Side-chain swaps in a nanobody against a Flammeovirgaceae response regulator

The nanobody covered a helical face and the neighboring loops of its target, a response regulator from Flammeovirgaceae (possibly a single domain of the protein). All structures and binding outcomes described here were computed, not measured.

Target sequence: MDNNNYLIVEDQDIETMVTSRLIKKWFPDLVSTEKRNGKEALEYLSNSKNKFPGMIMVDLIMPIMDGFEFLERYDKTFHSKHPNTIVIVFTTSINPRDKTKALSFKCVSGFLEKPIGKDELMKVLK

Starting nanobody: QVQLQESGGGLVQAGGSLRLSCAGSGRIGDISLGAWFRQAPGKEREFVSSIVVVNDVAVYRDSVKGRFTIARDNAANAVYLQMNSLKPEDTAVYYCAAHSYRRKVDYWGQGTQVTVSS

In silico complex, binder last:
Amino acid sequence: MDNNNYLIVEDQDIETMVTSRLIKKWFPDLVSTEKRNGKEALEYLSNSKNKFPGMIMVDLIMPIMDGFEFLERYDKTFHSKHPNTIVIVFTTSINPRDKTKALSFKCVSGFLEKPIGKDELMKVLK
Amino acid sequence: QVQLQESGGGLVQAGGSLRLSCAGSGRIGDISLGAWFRQAPGKEREFVSSIVVVNDVAVYRDSVKGRFTIARDNAANAVYLQMNSLKPEDTAVYYCAAHSYRRKVDYWGQGTQVTVSS
């Protein structure tokens, strides 16, 4: 990761809180920014006054702008400018076509099932 | 269609202990997280602790770490919060919560009052 800031893109408050506290327990130096949908996440990333995150964790299923639409726009707009940002899809274990589609985006470094595990996250982080 | 019922609240002197219980009923098979929140008068509801069902990994609010322990009893479909070394600032209504990642749904209990006297 290029820095210790990361972005959680998740519409469920309890999931965001648990995820951020698990990550804080495992990686105390990491600091989260939290957005509730893909649109808010893209607005945050587009604002040059914000520090661009070293890692992005994005859920696939969200209202307003879902994770696939977020990844499509991220891939086109941000990935080439921030090639070292680690983008992780984290979602429930369900449809294998969703995993295949998520991993087809150039920006996506990993696909993790909820609830996230330390070892699985470490593998994506190296 | 998950119902949660808290019990074990009450009045205790500072330094004392209480054990809260949260019994779950209904379609609890896809519950992924158990959690406790609390709300003191005039304050927003705040996170206390959570436990991941599949591997029992627990996280805590910093102010309760080392004093509170969350645990699960799979056979009883229950989550517990052991509260030791209680302080007056722990006075609040404590809410049990459960979350299903698959369904993206929260379930809440009705709350149990904990009062810690100085």
């Amino acid at each position: 990761m290029d820095n210790n800031n990361y972005l959680i893109v998740e519409d469920q408050d309890i999931e965001t809180m648990v995820t951020s506290r698990l990550i804080k327990k495992w990686f105390p130096d990491l600091v989260s920014t939290e957005k509730r949908n893909g649109k808010e996440a893209l607005e945050y990333l587009s604002n040059s006054k914000n520090k661009f995150p070293g890692m992005i964790m994005v859920d696939l299923i969200m209202p307003i702008m879902d994770g696939f639409e977020f990844l499509e726009r991220y891939d086109k707009t941000f990935h080439s400018k921030h090639p070292n940002t680690i983008v992780i899809v984290f979602t429930t274990s369900i449809n294998p076509r969703d995993k295949t589609k998520a991993l087809s985006f150039k920006c996506v470094s990993g696909f993790l099932e909820k609830p996230i595990g330390k070892d699985e996250l470490m593998k994506v982080l190296k | 269609q998950v119902q949660l019922q808290e019990s074990g609240g009450g009045l205790v002197q500072a330094g004392g202990s209480l054990r809260l219980s949260c019994a779950g009923s209904g379609r609890i098979g896809d519950i992924s997280l158990g959690a406790w929140f609390r709300q003191a008068p005039g304050k927003e509801r705040e996170f206390v602790s959570s436990i991941v069902v599949v591997n029992d990994v627990a996280v805590y609010r910093d102010s309760v770490k080392g004093r509170f322990t969350i645990a699960r009893d799979n056979a009883a479909n229950a989550v517990y919060l052991q509260m030791n070394s209680l302080k007056p600032e722990d006075t609040a209504v404590y809410y049990c919560a459960a979350h299903s990642y698959r369904r993206k749904v929260d379930y809440w209990g009705q709350g149990t009052q904990v009062t810690v006297s100085s």

Residues are numbered sequentially along each chain, not by an antibody scheme. Every swap was made in the nanobody, and each trial was compared with the parent, the best design up to that point.

Trial 1. Ala58Ser changed a CDR2 residue whose backbone hydrogen-bonded to target Lys25. Predicted binding was improved, and the swap was kept. Ser58 made the same bond, while nanobody Asp106 eased away from target Ile14. The contacts did not explain the gain.

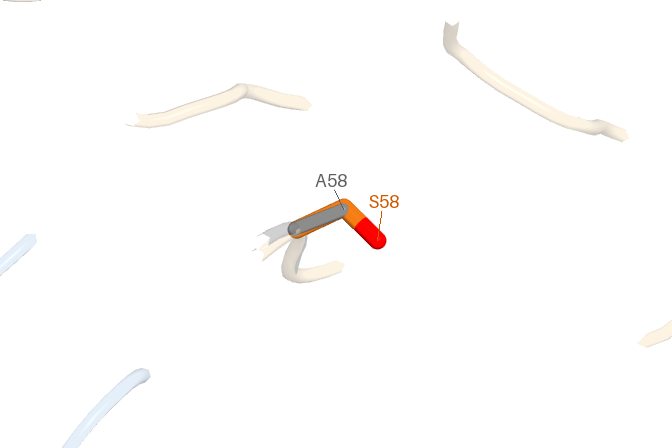
Ala58Ser, with the old side chain gray and the new one orange; target residues, blue in the close-ups, lay too far away to be drawn here. Each close-up shows one of several predicted models, with close polar atoms joined by dashes; some don't hold up in repeat predictions, and the text doesn't count them.

Trial 2. Val52Leu in CDR2 was combined with Tyr101Gly and Lys104Arg in CDR3. Val52 had touched target Pro115, and Tyr101 had lain against target Glu15, Thr92, Lys114 and Pro115. Lys104 had formed salt bridges with target Glu10, Asp11 and Asp59 and contacted Gln12 and Ile61. Predicted affinity decreased sharply. The variant could not be placed reliably on the target. Losing the broad tyrosine ring was a plausible cause, although the swaps were not separated.

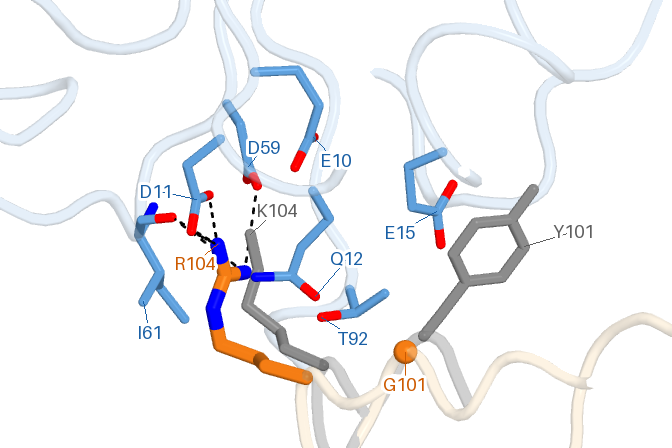
Lys104Arg and Tyr101Gly, with target Glu10, Asp11, Glu15, Asp59 and Thr92.

Trial 3. Ser50Met and Val59Tyr altered CDR2, where Ser50 had grazed target Val18 and Val59 had rested on target Arg21 and Leu22. The pair was predicted to impair binding severely. No dependable binding mode emerged, perhaps because one or both larger side chains crowded the helix.

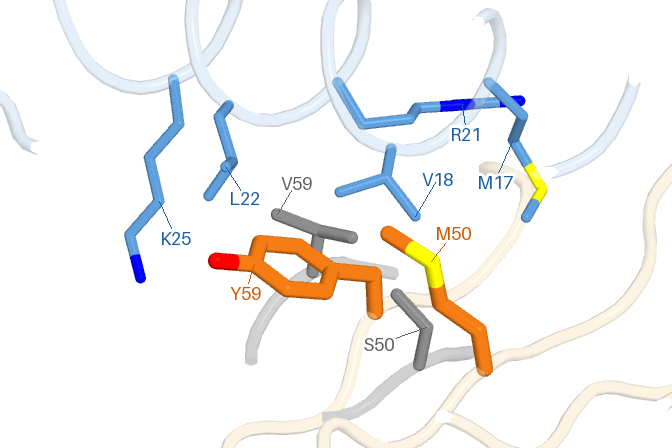
Val59Tyr and Ser50Met, with target Met17, Val18, Arg21, Leu22 and Lys25.

Trial 4. Lys104Arg was tested alone. Besides its salt bridges to the target's acidic cluster, the lysine had hydrogen-bonded to the backbone of target Ile61. Predicted binding was reduced. Arginine kept that bond and the bridges to Asp11 and Asp59 but lost Glu10. In this parent, lysine's compact charged tip may have fitted among the carboxylates better than a wide guanidinium group.

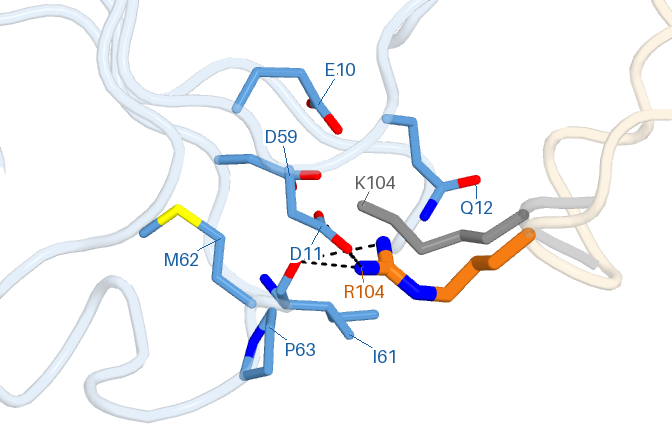
Lys104Arg, with target Glu10, Asp11, Gln12, Asp59 and Ile61.

Trial 5. Asp106Val replaced a CDR3 residue that had only brushed target Ile14. The swap was computed to be highly unfavorable, and the nanobody's placement became uncertain. A hydrophobic neighbor might have been expected to suit isoleucine, so the aspartate possibly had another role, such as shaping CDR3.

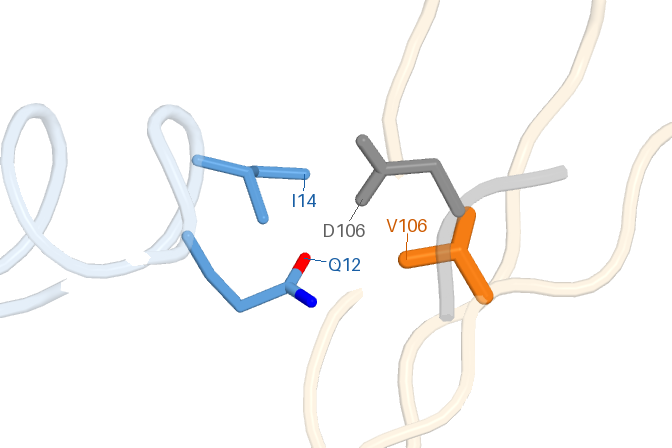
Asp106Val, with target Gln12 and Ile14.

Trial 6. Asp106Glu lengthened the same side chain beside target Ile14 while preserving its charge. Predicted affinity fell steeply, even though glutamate made fuller contact with Ile14. Together with the valine result, this suggested that the position needed aspartate's short, polar geometry and that charge alone was insufficient.

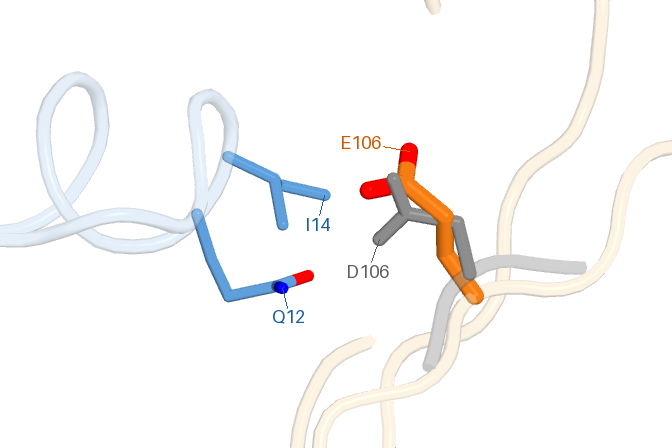
Asp106Glu, with target Gln12 and Ile14.

Trial 7. Val59Gly removed the side chain that had rested on target Arg21 and Leu22. This was predicted to diminish binding greatly, and no trustworthy complex was obtained. Valine probably supplied needed nonpolar cover for the leucine and the arginine's stem, and glycine may also have loosened the nanobody's backbone.

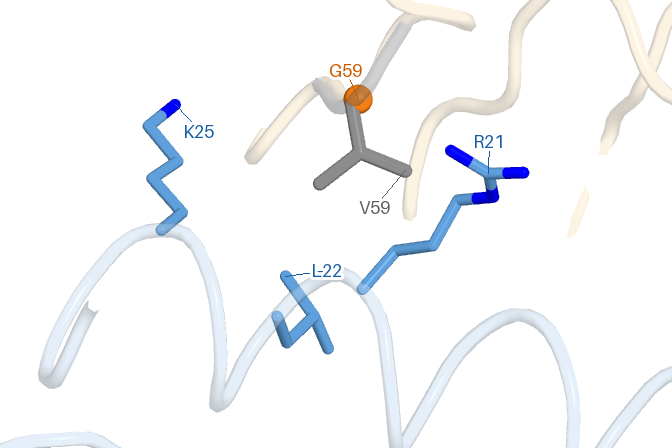
Val59Gly laid onto the parent's pose, with target Arg21, Leu22 and Lys25.

Trial 8. Val57Tyr in CDR2 was paired with Arg102Gly in CDR3. Val57 had lightly touched target Leu22 and Lys25, and Arg102 had skimmed target Thr92. Predicted binding was much reduced. The binding mode was left unresolved; crowding by the ring or a more flexible CDR3 could have been responsible.

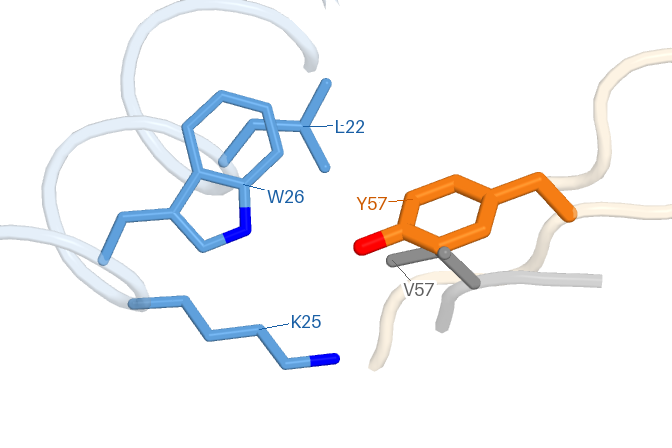
Val57Tyr, with target Leu22, Lys25 and Trp26.

Trial 9. Tyr101Leu exchanged the ring lying against target Glu15, Thr92, Lys114 and Pro115 for an aliphatic group. Predicted affinity increased, and this design became the parent. Leucine held the same contacts, while nanobody Lys104 gained a salt bridge to target Glu15 and nanobody Asp106 settled against target Ile14. The site appeared to need nonpolar bulk, with the tyrosine hydroxyl dispensable.

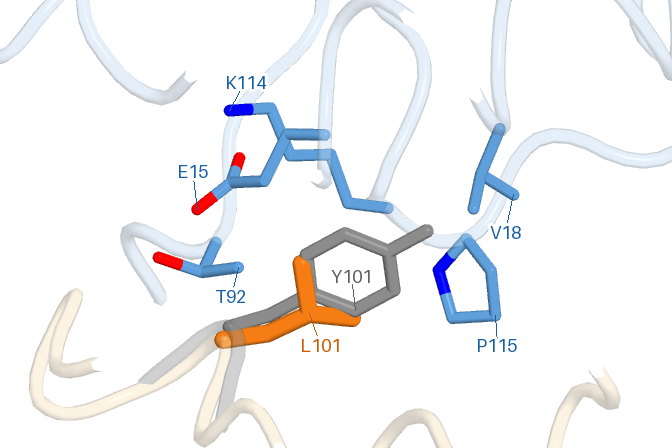
Tyr101Leu, with target Glu15, Val18, Thr92, Lys114 and Pro115.

Trial 10. Leu101Phe and Val105Gln were made together in CDR3. Leu101 had occupied the site just described, and Val105 had made glancing contact with target Gln12. The combination was predicted to boost binding, and both swaps were carried forward. Each new residue kept its predecessor's contacts. Elsewhere, nanobody Val54 reached target Pro115 and nanobody Val59 reached target Val18, although the bridge from Lys104 to target Glu15 was lost. Phenylalanine may have filled the site more fully, but its effect could not be distinguished from the glutamine's.

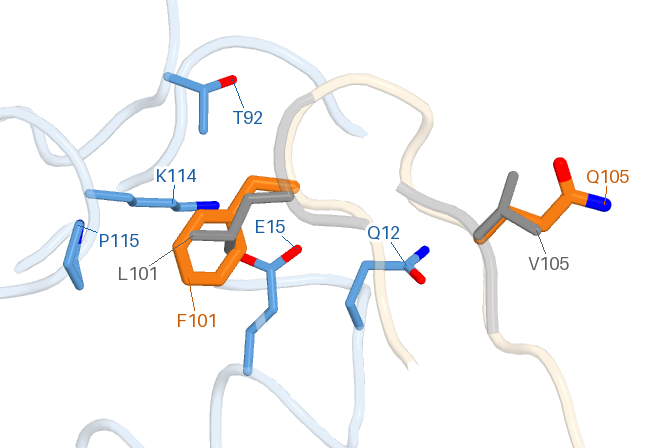
Leu101Phe and Val105Gln, with target Gln12, Glu15, Thr92, Lys114 and Pro115.

Trial 11. Leu33Ile reshaped a CDR1 side chain that had sat against target Val18. A large decrease in predicted affinity followed. Isoleucine touched target Ile14 as well as Val18, but nanobody Val59 lost its contact with Val18. Branching next to the backbone may have disturbed the fit against the helix.

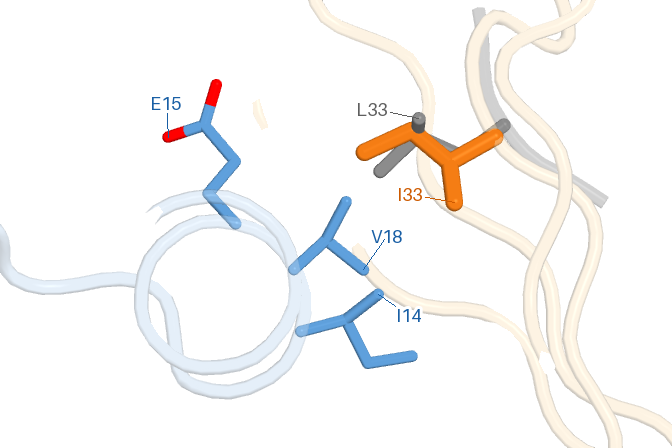
Leu33Ile, with target Ile14, Glu15 and Val18.

Trial 12. Leu33Val and Val54Asn changed the residues touching target Val18 and Pro115, respectively. Together they were computed to be strongly unfavorable. Val33 still met Val18, but Asn54 scarcely reached Pro115. Nanobody Val59 again lost target Val18, while nanobody Lys104 regained its bridge to target Glu15. Valine branches as isoleucine does and may have shared its drawback, though placing a polar group by the proline could also have contributed.

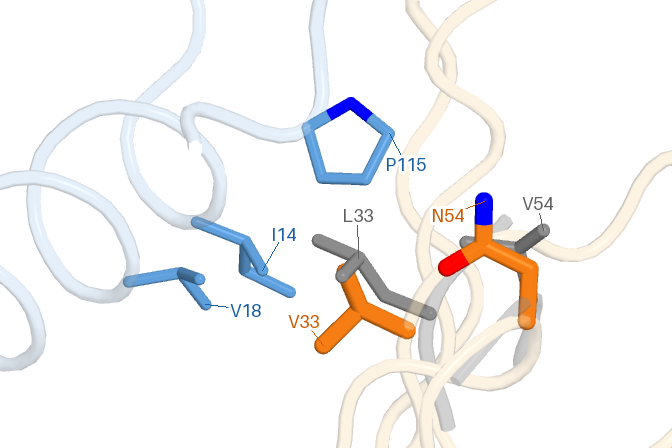
Leu33Val and Val54Asn, with target Ile14, Val18 and Pro115.

Trial 13. Phe101Asn and Lys104Thr replaced the ring beside target Lys114 and Pro115 and the amine within the target's acidic cluster. Predicted binding was greatly reduced. The complex could not be modelled with confidence, probably because nonpolar bulk and salt bridges were given up at once; the share of each remained unknown.

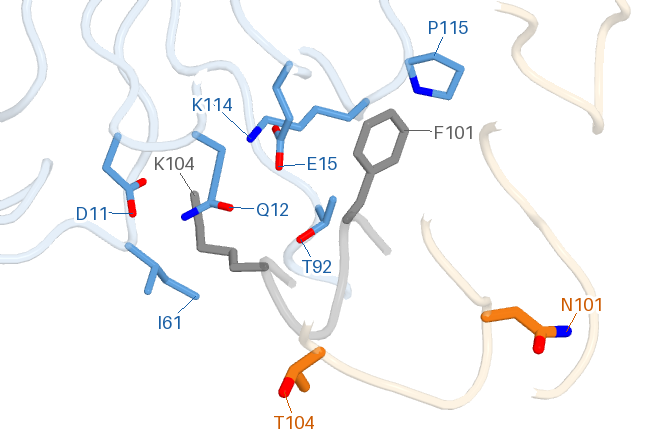
Lys104Thr and Phe101Asn laid onto the parent's pose, with target Asp11, Glu15, Ile61, Lys114 and Pro115.

Trial 14. Val59Ile added a carbon to the side chain touching target Val18, Arg21 and Leu22. The swap was predicted to impair binding. Isoleucine kept those contacts, but nanobody framework residue Phe37 lost target Met17. With the glycine and tyrosine variants, this pointed to a space closely matched to valine.

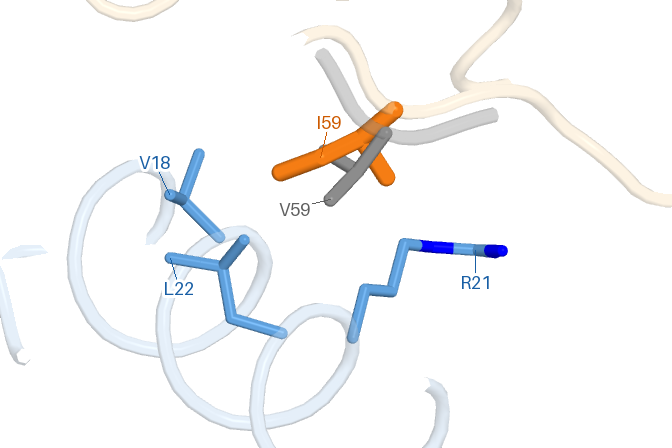
Val59Ile, with target Val18, Arg21 and Leu22.

Trial 15. Val57Glu, Arg103Leu and Lys104Arg were introduced together. Val57 had lain at the edge of target Leu22 and Lys25, Arg103 had made no lasting target contact, and Lys104 had engaged the acidic cluster. Predicted affinity increased, and all three swaps were retained. Glu57 formed a salt bridge with target Lys25, hydrogen-bonded to target Trp26, and lay against Leu22 and Trp26. Leu103 stayed clear of the target, and Arg104 touched only target Ile61, with no salt bridges. Nanobody Leu33, Ser50 and Val52 gained contacts with target Glu15, Val18 and Leu22, respectively, while Phe37 lost target Ile14 and Val59 lost target Val18. Because Lys104Arg alone had been unfavorable in an earlier parent, Glu57 was the likeliest source of the gain, but it was never tested separately.

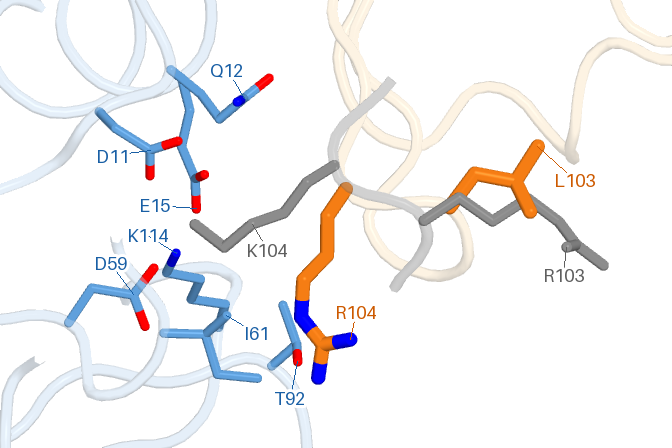
Lys104Arg and Arg103Leu, with target Asp11, Gln12, Glu15, Asp59 and Ile61.

The design from trial 15 was the best overall, with a confidently modelled interface and predicted binding far better than at the start. It carried Val57Glu, Ala58Ser, Tyr101Phe, Arg103Leu, Lys104Arg and Val105Gln.

Final nanobody: QVQLQESGGGLVQAGGSLRLSCAGSGRIGDISLGAWFRQAPGKEREFVSSIVVVNDESVYRDSVKGRFTIARDNAANAVYLQMNSLKPEDTAVYYCAAHSFRLRQDYWGQGTQVTVSS

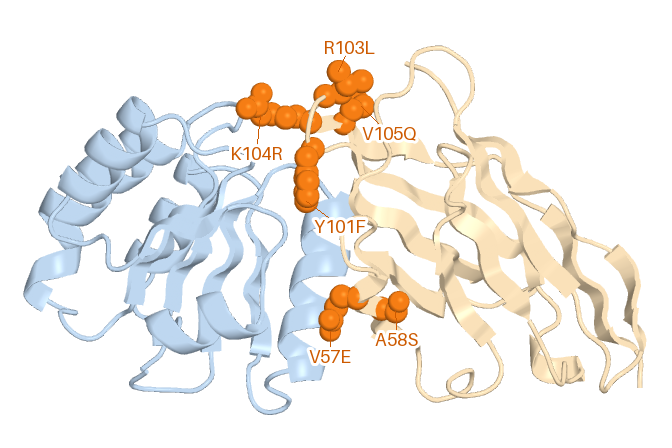
The final complex, with the target pale blue, the nanobody pale orange and side chains that differ from the start as orange spheres.

The predictions favored closely fitted nonpolar cover over the target's helix, with nanobody Leu33 on target Val18 and nanobody Val59 on target Arg21 and Leu22. Framework residues Phe37, Phe47 and Trp108 and CDR3 residue His99, none of them varied, extended the final interface over target Met17, Arg21, Ile14 and Glu15. The site by target Thr92, Lys114 and Pro115 suited a large nonpolar residue at nanobody position 101, either leucine or phenylalanine.

Among polar groups, the predictions favored aspartate at nanobody position 106, which in the final design hydrogen-bonded to target Gln12 and the backbone of Asp13 and Ile14. Less certainly, they favored glutamate at position 57, facing target Lys25 and Trp26. Lysine outperformed arginine at position 104 in the only direct comparison, although the final design did without its salt bridges. The changes to avoid were resizing Val59, replacing Asp106, branching next to the backbone at position 33 and, on the evidence of combined swaps only, putting a small or polar residue at position 101.